The target was an HTH gntR-type domain-containing protein from Streptomycetaceae.

Target sequence: MNIDRSVPVWPQVADELRRRLDAGRYAAGERFPGTVDIAAEFKVSQSTAQKAVVALRKEGLLYTVLGQGSFVAEK

Starting antibody Fv, numbered sequentially along each chain: VH: QVQLVQSGAEVKKPGASVKVSCKAFGYTFTSYDIHWVRQAPGQGLEWVGWINPFNGVSNYAQKFQGRVTMTRDTSISTAYMELSRLRSDDTAVYYCARLALLGYSLDIWGQGTMVTVSS VL: DIQMTQSPSSVSASVGDRVTIACRASESIFISLNWYQQRPGKAPQLLIYAASNLQSGVPSRFSGSGSGTDFTLTINSLQPEDFATYYCQQSDAKPFTFGGGTKLEIK

Structure prediction before any mutation:
Amino acid sequence: MNIDRSVPVWPQVADELRRRLDAGRYAAGERFPGTVDIAAEFKVSQSTAQKAVVALRKEGLLYTVLGQGSFVAEK
Amino acid sequence: QVQLVQSGAEVKKPGASVKVSCKAFGYTFTSYDIHWVRQAPGQGLEWVGWINPFNGVSNYAQKFQGRVTMTRDTSISTAYMELSRLRSDDTAVYYCARLALLGYSLDIWGQGTMVTVSS
Amino acid sequence: DIQMTQSPSSVSASVGDRVTIACRASESIFISLNWYQQRPGKAPQLLIYAASNLQSGVPSRFSGSGSGTDFTLTINSLQPEDFATYYCQQSDAKPFTFGGGTKLEIK
């Protein structure tokens, strides 16, 4: 998927991350990439990556463990 | 530096079990998932499964369900893979490898443990 | 399971040549494709992650490209130490699956 930089970028990042969760890349309880990793992979700013991760967390797809980062929620 | 060191070669009879260890050095063991991959002599690579050392969650390839157990001991930074009811086609080199979240790739590999299953 | 088809299964080339290895996924994996080098008797080593990103310490003569289903590893100016078997691997879904490997032999 190519990111279309003529429209808001963070929803496109969130969509690809959501696709990966739906595709079975991650199991429940598995570690999820942090904003630094996502920013580097998608070549976006850390604030863009953070907006995407926050959206997924608000959707209940991810949860945070203090000091350990983001994890994949139970379905 | 950063490395994974595995236990030595094993020779087993059909029906036995084997437990391979994988000790982590030079990084925080609980911060990276450990995957196990095997390679039969002269063959390609086959994924066996993975374990999260932080919480102990694991999943296995369907072909190994019921025969493989992956565990860890965080006090000694060591992951384990136990394969039971061995048969001759389980003869392979077994590798542990660390999963890097960047690129979702196996960035550090152990040296491999040869497991030979013969009568 | 996502099947990975690698071609050719072997290739002979000379030092200084450009070698290209292809990898095809049975369904779209976006860029979730990694390349590994395995020298005889050694563990695999990560070369390329996420289709096109060079792992730290890997010589710049290695490059990866592709997205979706078709991926390529390229070695420019082949060196004697590049004699090895190369594997692609998808990380888009578990179980992770590998291509059958490409054995590179130096003439």

Every structure and binding outcome here came from computation, not measurement.

Carrying VH Tyr104Trp and VL Ile29Val, the predicted complex appeared far less stable than the starting one. In CDR-H3, Tyr104 had rested against target Arg25 and Tyr26 while hydrogen bonding to Glu30 and the Arg25 backbone. Ile29, in CDR-L1, had only grazed target Arg19. Tryptophan is bulkier and lacks tyrosine's hydroxyl, which made it a plausible culprit, but the variant could not be placed reliably on the target and neither edit was tested alone. Both were dropped.

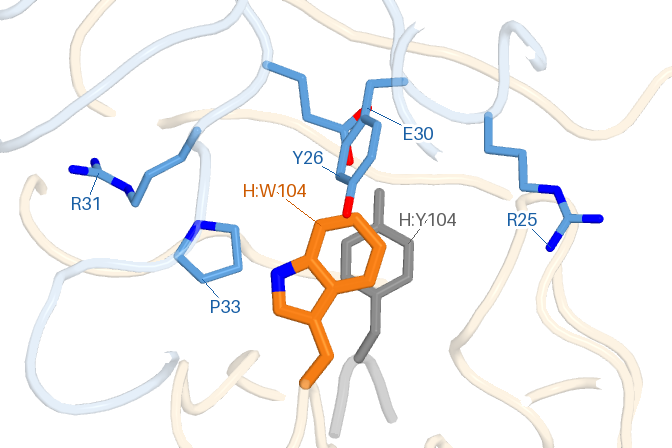
VH Tyr104Trp near target Arg25, Tyr26 and Glu30, with the old side chain gray, the new one orange and target residues blue. These views use one predicted model apiece and draw its polar contacts as dashes; some don't hold up in repeat predictions, and the text doesn't count them.

So here was the deal with VH Thr30Ser plus VH Leu102Asn: the variant was predicted to bind far worse. Thr30, in CDR-H1, had hydrogen bonded through its backbone to target Arg31, while Leu102, in CDR-H3, had brushed target Asp37, Ala40 and Glu41. Serine can make the same backbone bond, and with no dependable model of the complex, these contacts did not explain so large a loss. The starting design stayed.

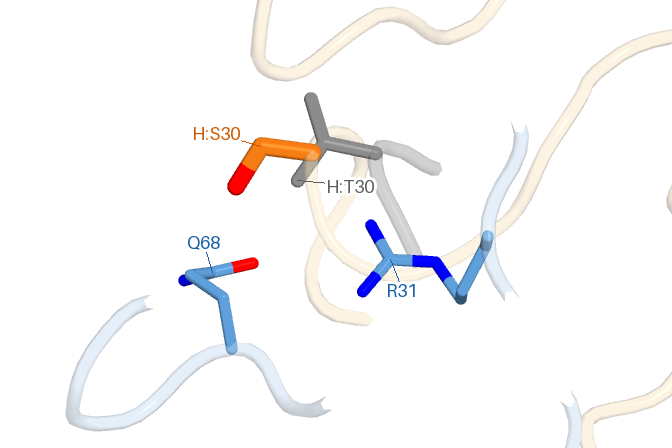
VH Thr30Ser beside target Arg31 and Gln68.

As a result of VH Thr30Leu and VL Ser32Arg, much of the predicted affinity was lost. Thr30 had supplied that backbone bond to target Arg31, and Ser32, in CDR-L1, had hydrogen bonded to target Arg25. No convincing bound arrangement emerged. A long, positive side chain beside Arg25 could have caused crowding and repulsion, although the VH edit may also have mattered. Neither was kept.

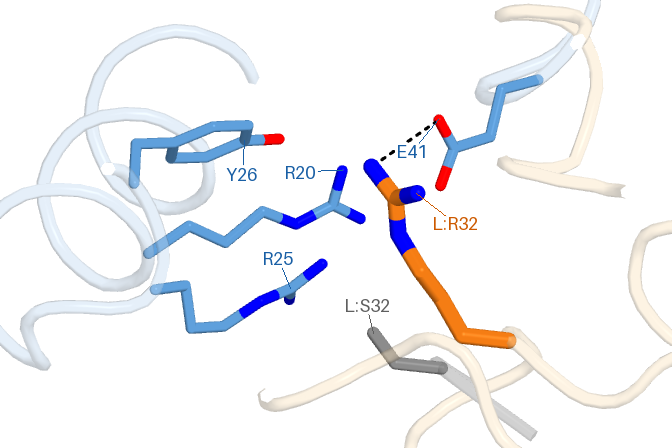
VL Ser32Arg among target Arg20, Arg25, Tyr26 and Glu41.

Modelled binding, given VH Asn59Ile and VL Ala93Leu, stayed about level. In CDR-H2, Asn59 had lacked a steady contact, and isoleucine just reached target Ala27. In CDR-L3, leucine retained alanine's light touch on target Ala23 and Gly24 but not Arg25. VH Phe54 also lost its packing against target Val65. The added hydrophobic surface apparently found little to bury itself against, so the start remained the best design so far.

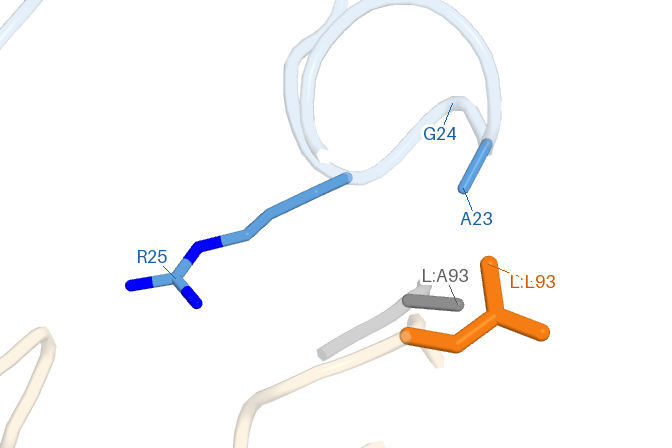
VL Ala93Leu next to target Ala23, Gly24 and Arg25.

With VH Ser31Gly and VH Asn52Val, predicted binding improved. In CDR-H1, the backbone hydrogen bond from Ser31 to target Arg31 gave way to a faint contact. In CDR-H2, Asn52 had skimmed target Gly29, Arg31 and Phe71, whereas valine skimmed Gly29 and Glu30. Nearby, VH Trp50 gained packing on target Ala27. Glycine's flexibility or the removal of a poorly paired amide may have helped the loops settle, but the effects could not be separated. Both edits were carried forward.

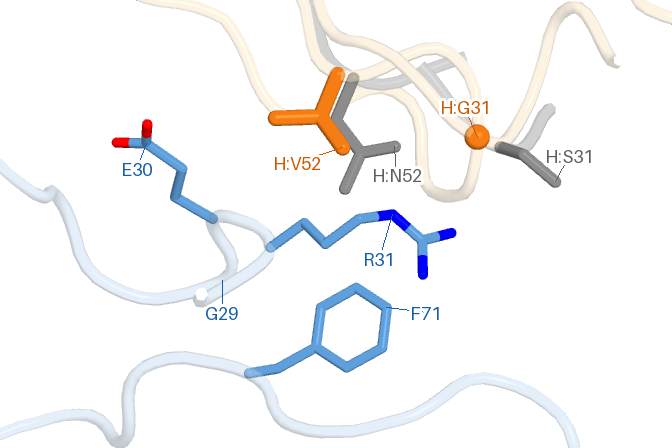
VH Asn52Val and VH Ser31Gly with target Gly29, Glu30, Arg31 and Phe71.

Carrying VL Phe30Tyr, the modelled complex appeared about as stable as the best design so far. This CDR-L1 ring went from lying against target Met1 and Glu16 to lying against Glu16 and Arg19. The new hydroxyl picked up no hydrogen bond, so this looked like an even trade, and phenylalanine stayed.

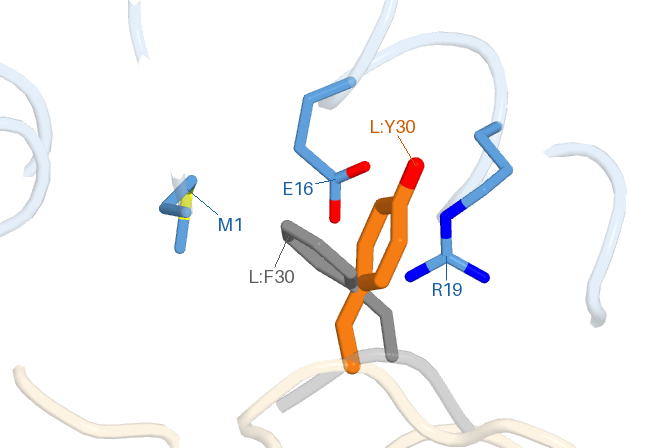
VL Phe30Tyr near target Met1, Glu16 and Arg19.

Here was the deal with VH Val57Ser: it was predicted to bind worse. The CDR-H2 valine had lightly touched target Ala28, while serine held no lasting contact. Losing a small nonpolar contact, or valine's support of the loop, might have been responsible, though the evidence was thin. Valine was retained.

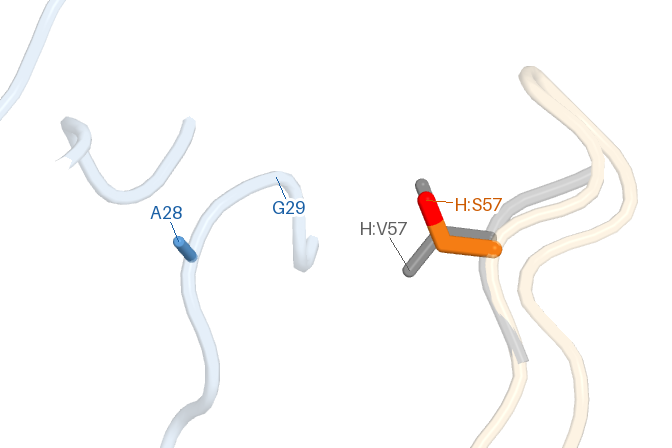
VH Val57Ser beside target Ala28 and Gly29.

As a result of VH Leu102Pro, computed affinity was neither clearly gained nor lost. Leucine had by now settled against target Ala40 and Glu41, and proline sat against Asp37 instead. VH Leu101 also reached target Asp37, the VH Gly103 backbone hydrogen bonded to target Glu41, and VL Ser52 bonded to target Lys43. However, VH Tyr104 and VL Lys94 lost their bonds to the target backbone at Arg25 and Gly24, respectively. The gains and losses seemed to cancel, and the edit was left out.

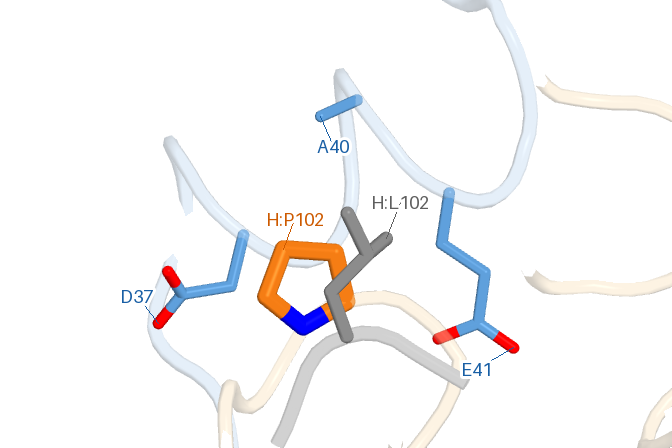
VH Leu102Pro with target Asp37, Ala40 and Glu41.

Predicted binding, given VH Leu102Ile, dropped. Isoleucine preserved leucine's packing on target Ala40 but not on Glu41. Branching closer to the backbone may have fitted this target helix less well in this particular design, so leucine stayed.

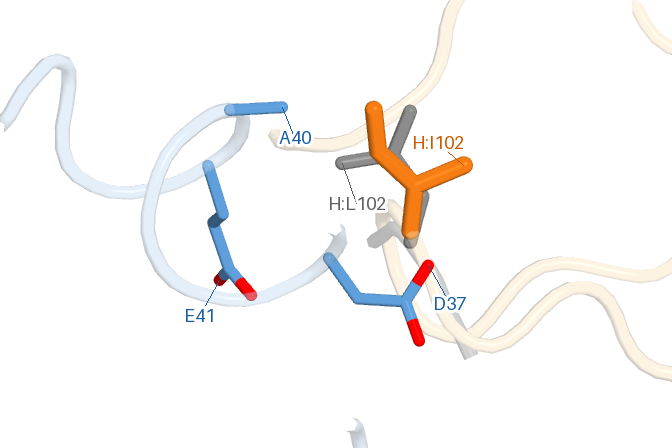
VH Leu102Ile with target Asp37, Ala40 and Glu41.

With VL Asn53Glu, modelled binding held steady. The CDR-L2 asparagine had scarcely reached target Lys43, and glutamate formed a salt bridge with it. A charge pair can gain little once both partners give up some of their surrounding water, which may have happened here. The edit was not adopted.

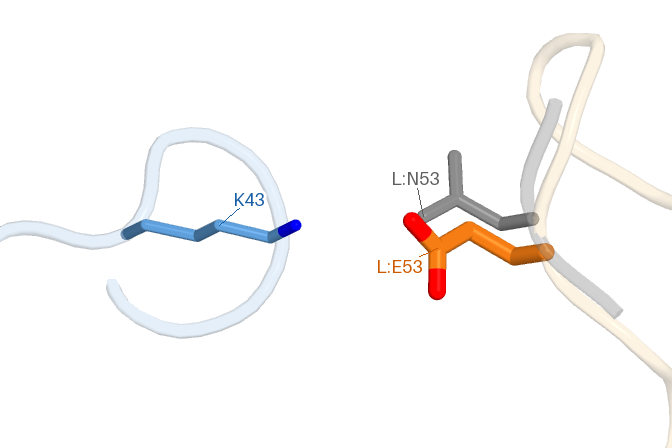
VL Asn53Glu next to target Lys43.

Carrying VH Trp50Asn, the predicted complex appeared more stable than the best design so far. The large CDR-H2 ring had lain against target Ala27 and Glu30, whereas asparagine hydrogen bonded to Glu30. Its neighbours joined in, with VH Asn59 bonding to the same glutamate and VH Val52 packing against it. The VH Gly103 backbone gained a bond to target Arg25, while VH Tyr104 lost its bond to that residue's backbone. The likely lesson was that the Glu30 carboxylate suited small polar donors better than a largely nonpolar cover. This edit was carried forward.

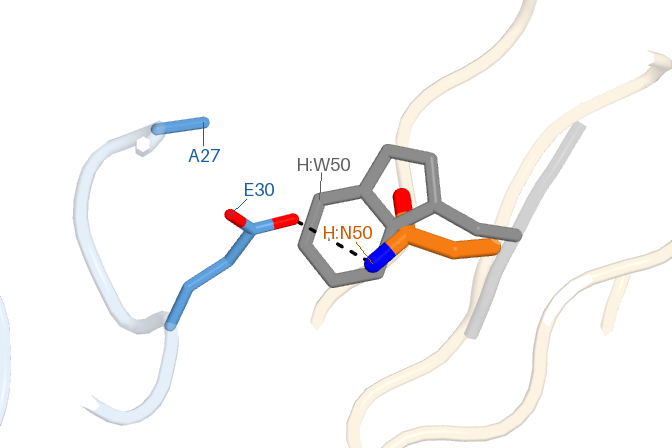
VH Trp50Asn near target Ala27 and Glu30.

As for the VL Ser32Trp variant, it was expected to bind far worse. Serine had only glancing contact with target Arg20 and Arg25 at this stage, yet tryptophan left no trustworthy placement of the binder. There was probably no room for an indole ring, consistent with the earlier variant that put arginine here. Serine stayed.

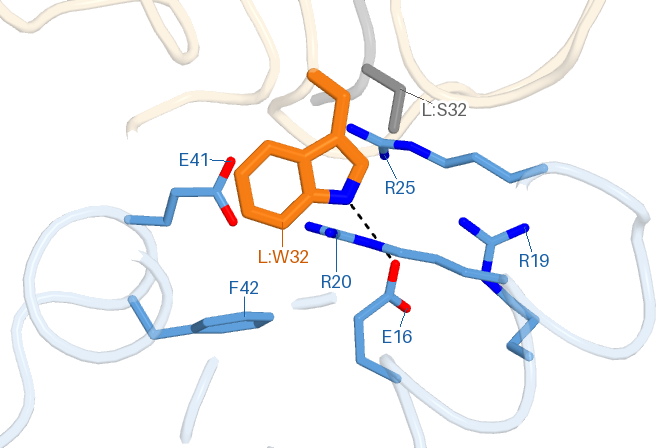
VL Ser32Trp among target Arg19, Arg20, Arg25 and Glu41.

As a result of VH Leu102Ile, now tried alongside VH Asn50, predicted affinity was essentially unchanged. In this background leucine had only brushed target Asp37, Ala40 and Glu41. Isoleucine packed against Ala40, and VL Ala50 picked up target Glu41. Unlike before, there was little leucine packing to lose, which could explain the different outcome. The edit was again left out.

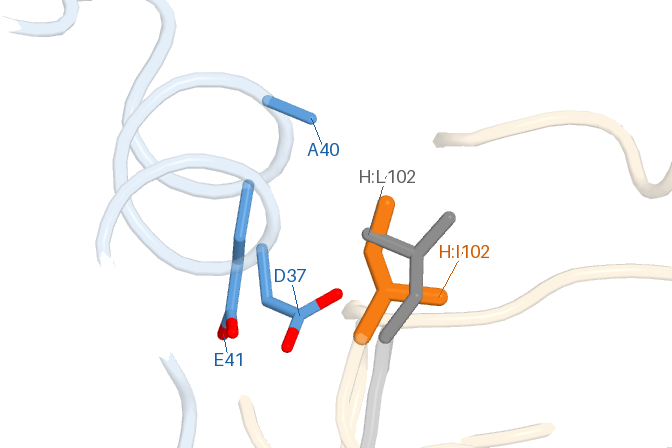
VH Leu102Ile beside target Asp37, Ala40 and Glu41.

Computed binding, given VL Phe30Pro, rose. Phenylalanine had leaned on target Met1 and Glu16, while proline nestled against Arg19. Elsewhere, VH Leu102 regained packing on target Ala40, and VH Gly103 lost its backbone bond to target Arg25. Tyrosine had also reached Arg19 without benefit, so proline's compactness or its stiffening of CDR-L1 seemed a likelier explanation than that contact alone. The edit was kept.

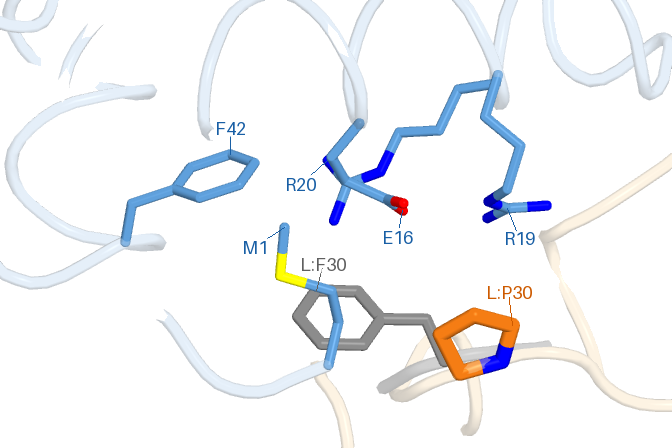
VL Phe30Pro near target Met1, Glu16 and Arg19.

With VL Ser32Gly, predicted binding weakened sharply. Serine had once more been hydrogen bonding to target Arg25, which glycine hardly reached. VL Ser91 lost its backbone bond to that arginine too, and packing disappeared between VH Asp33 and target Arg31 and between VH Leu101 and target Phe32. New packing of VL Ile31 on target Arg20 and a salt bridge from VL Asp92 to Arg25 did not compensate. The small hydroxyl side chain probably helped organize the surrounding interface, and it was retained.

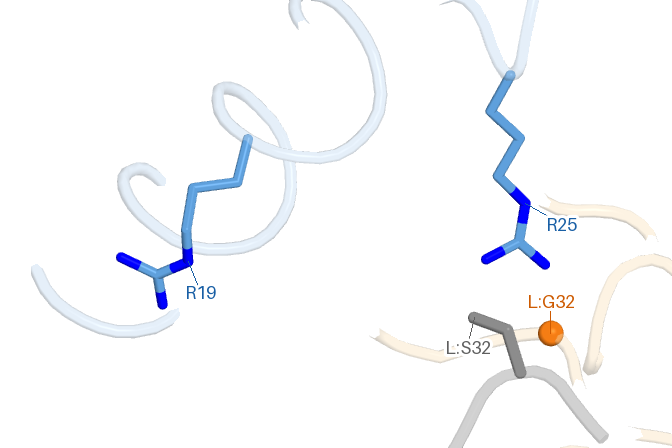
VL Ser32Gly beside target Arg19 and Arg25.

The best design overall combined VH Ser31Gly, VH Trp50Asn, VH Asn52Val and VL Phe30Pro. Its interface was modelled with confidence, and it was predicted to bind far better than the start.

Final sequence: VH: QVQLVQSGAEVKKPGASVKVSCKAFGYTFTGYDIHWVRQAPGQGLEWVGNIVPFNGVSNYAQKFQGRVTMTRDTSISTAYMELSRLRSDDTAVYYCARLALLGYSLDIWGQGTMVTVSS VL: DIQMTQSPSSVSASVGDRVTIACRASESIPISLNWYQQRPGKAPQLLIYAASNLQSGVPSRFSGSGSGTDFTLTINSLQPEDFATYYCQQSDAKPFTFGGGTKLEIK

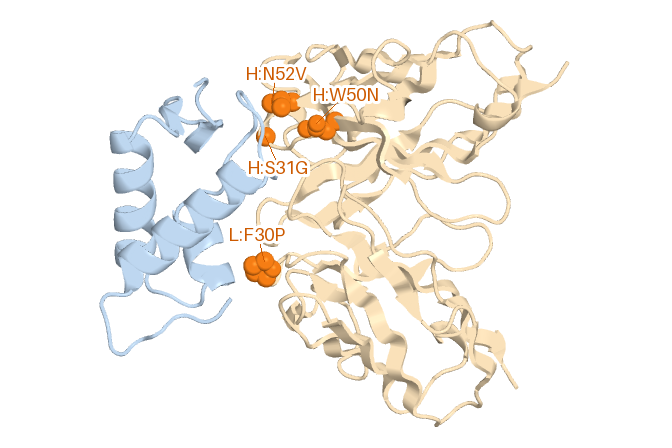
The whole final complex, with the target pale blue, the binder pale orange and side chains that differ from the start as orange spheres.

Taken together, the predictions favored polar partners around target Glu30: amides at VH Asn50 and Asn59, a hydroxyl at VH Tyr104 and a positive charge at VL Lys94, with VH Val52 packed alongside. Target Arg25 was held by hydrogen bonds from VL Ser32 and Ser91 and by the ring of VH Tyr104. Target Arg19 paired with acidic VL Asp92 and compact VL Pro30, while target Arg31 bonded to the backbone of VH Thr30 and Gly31. Hydrophobic packing came from VH Phe54 on target Val65, Gln68 and Phe71, VH Leu101 on target Arg31 through Pro33, and VH Leu102 on target Ala40 and Glu41, although Phe54 and Leu101 were never varied.

The predictions argued most clearly against enlarging or removing the side chain of VL Ser32. They also disfavored tryptophan at VH 50, serine at VH 57 and, less certainly because it came in a pair, tryptophan at VH 104. Extra hydrophobic bulk at VH 59 and VL 93, or a salt bridge to target Lys43, brought no predicted benefit.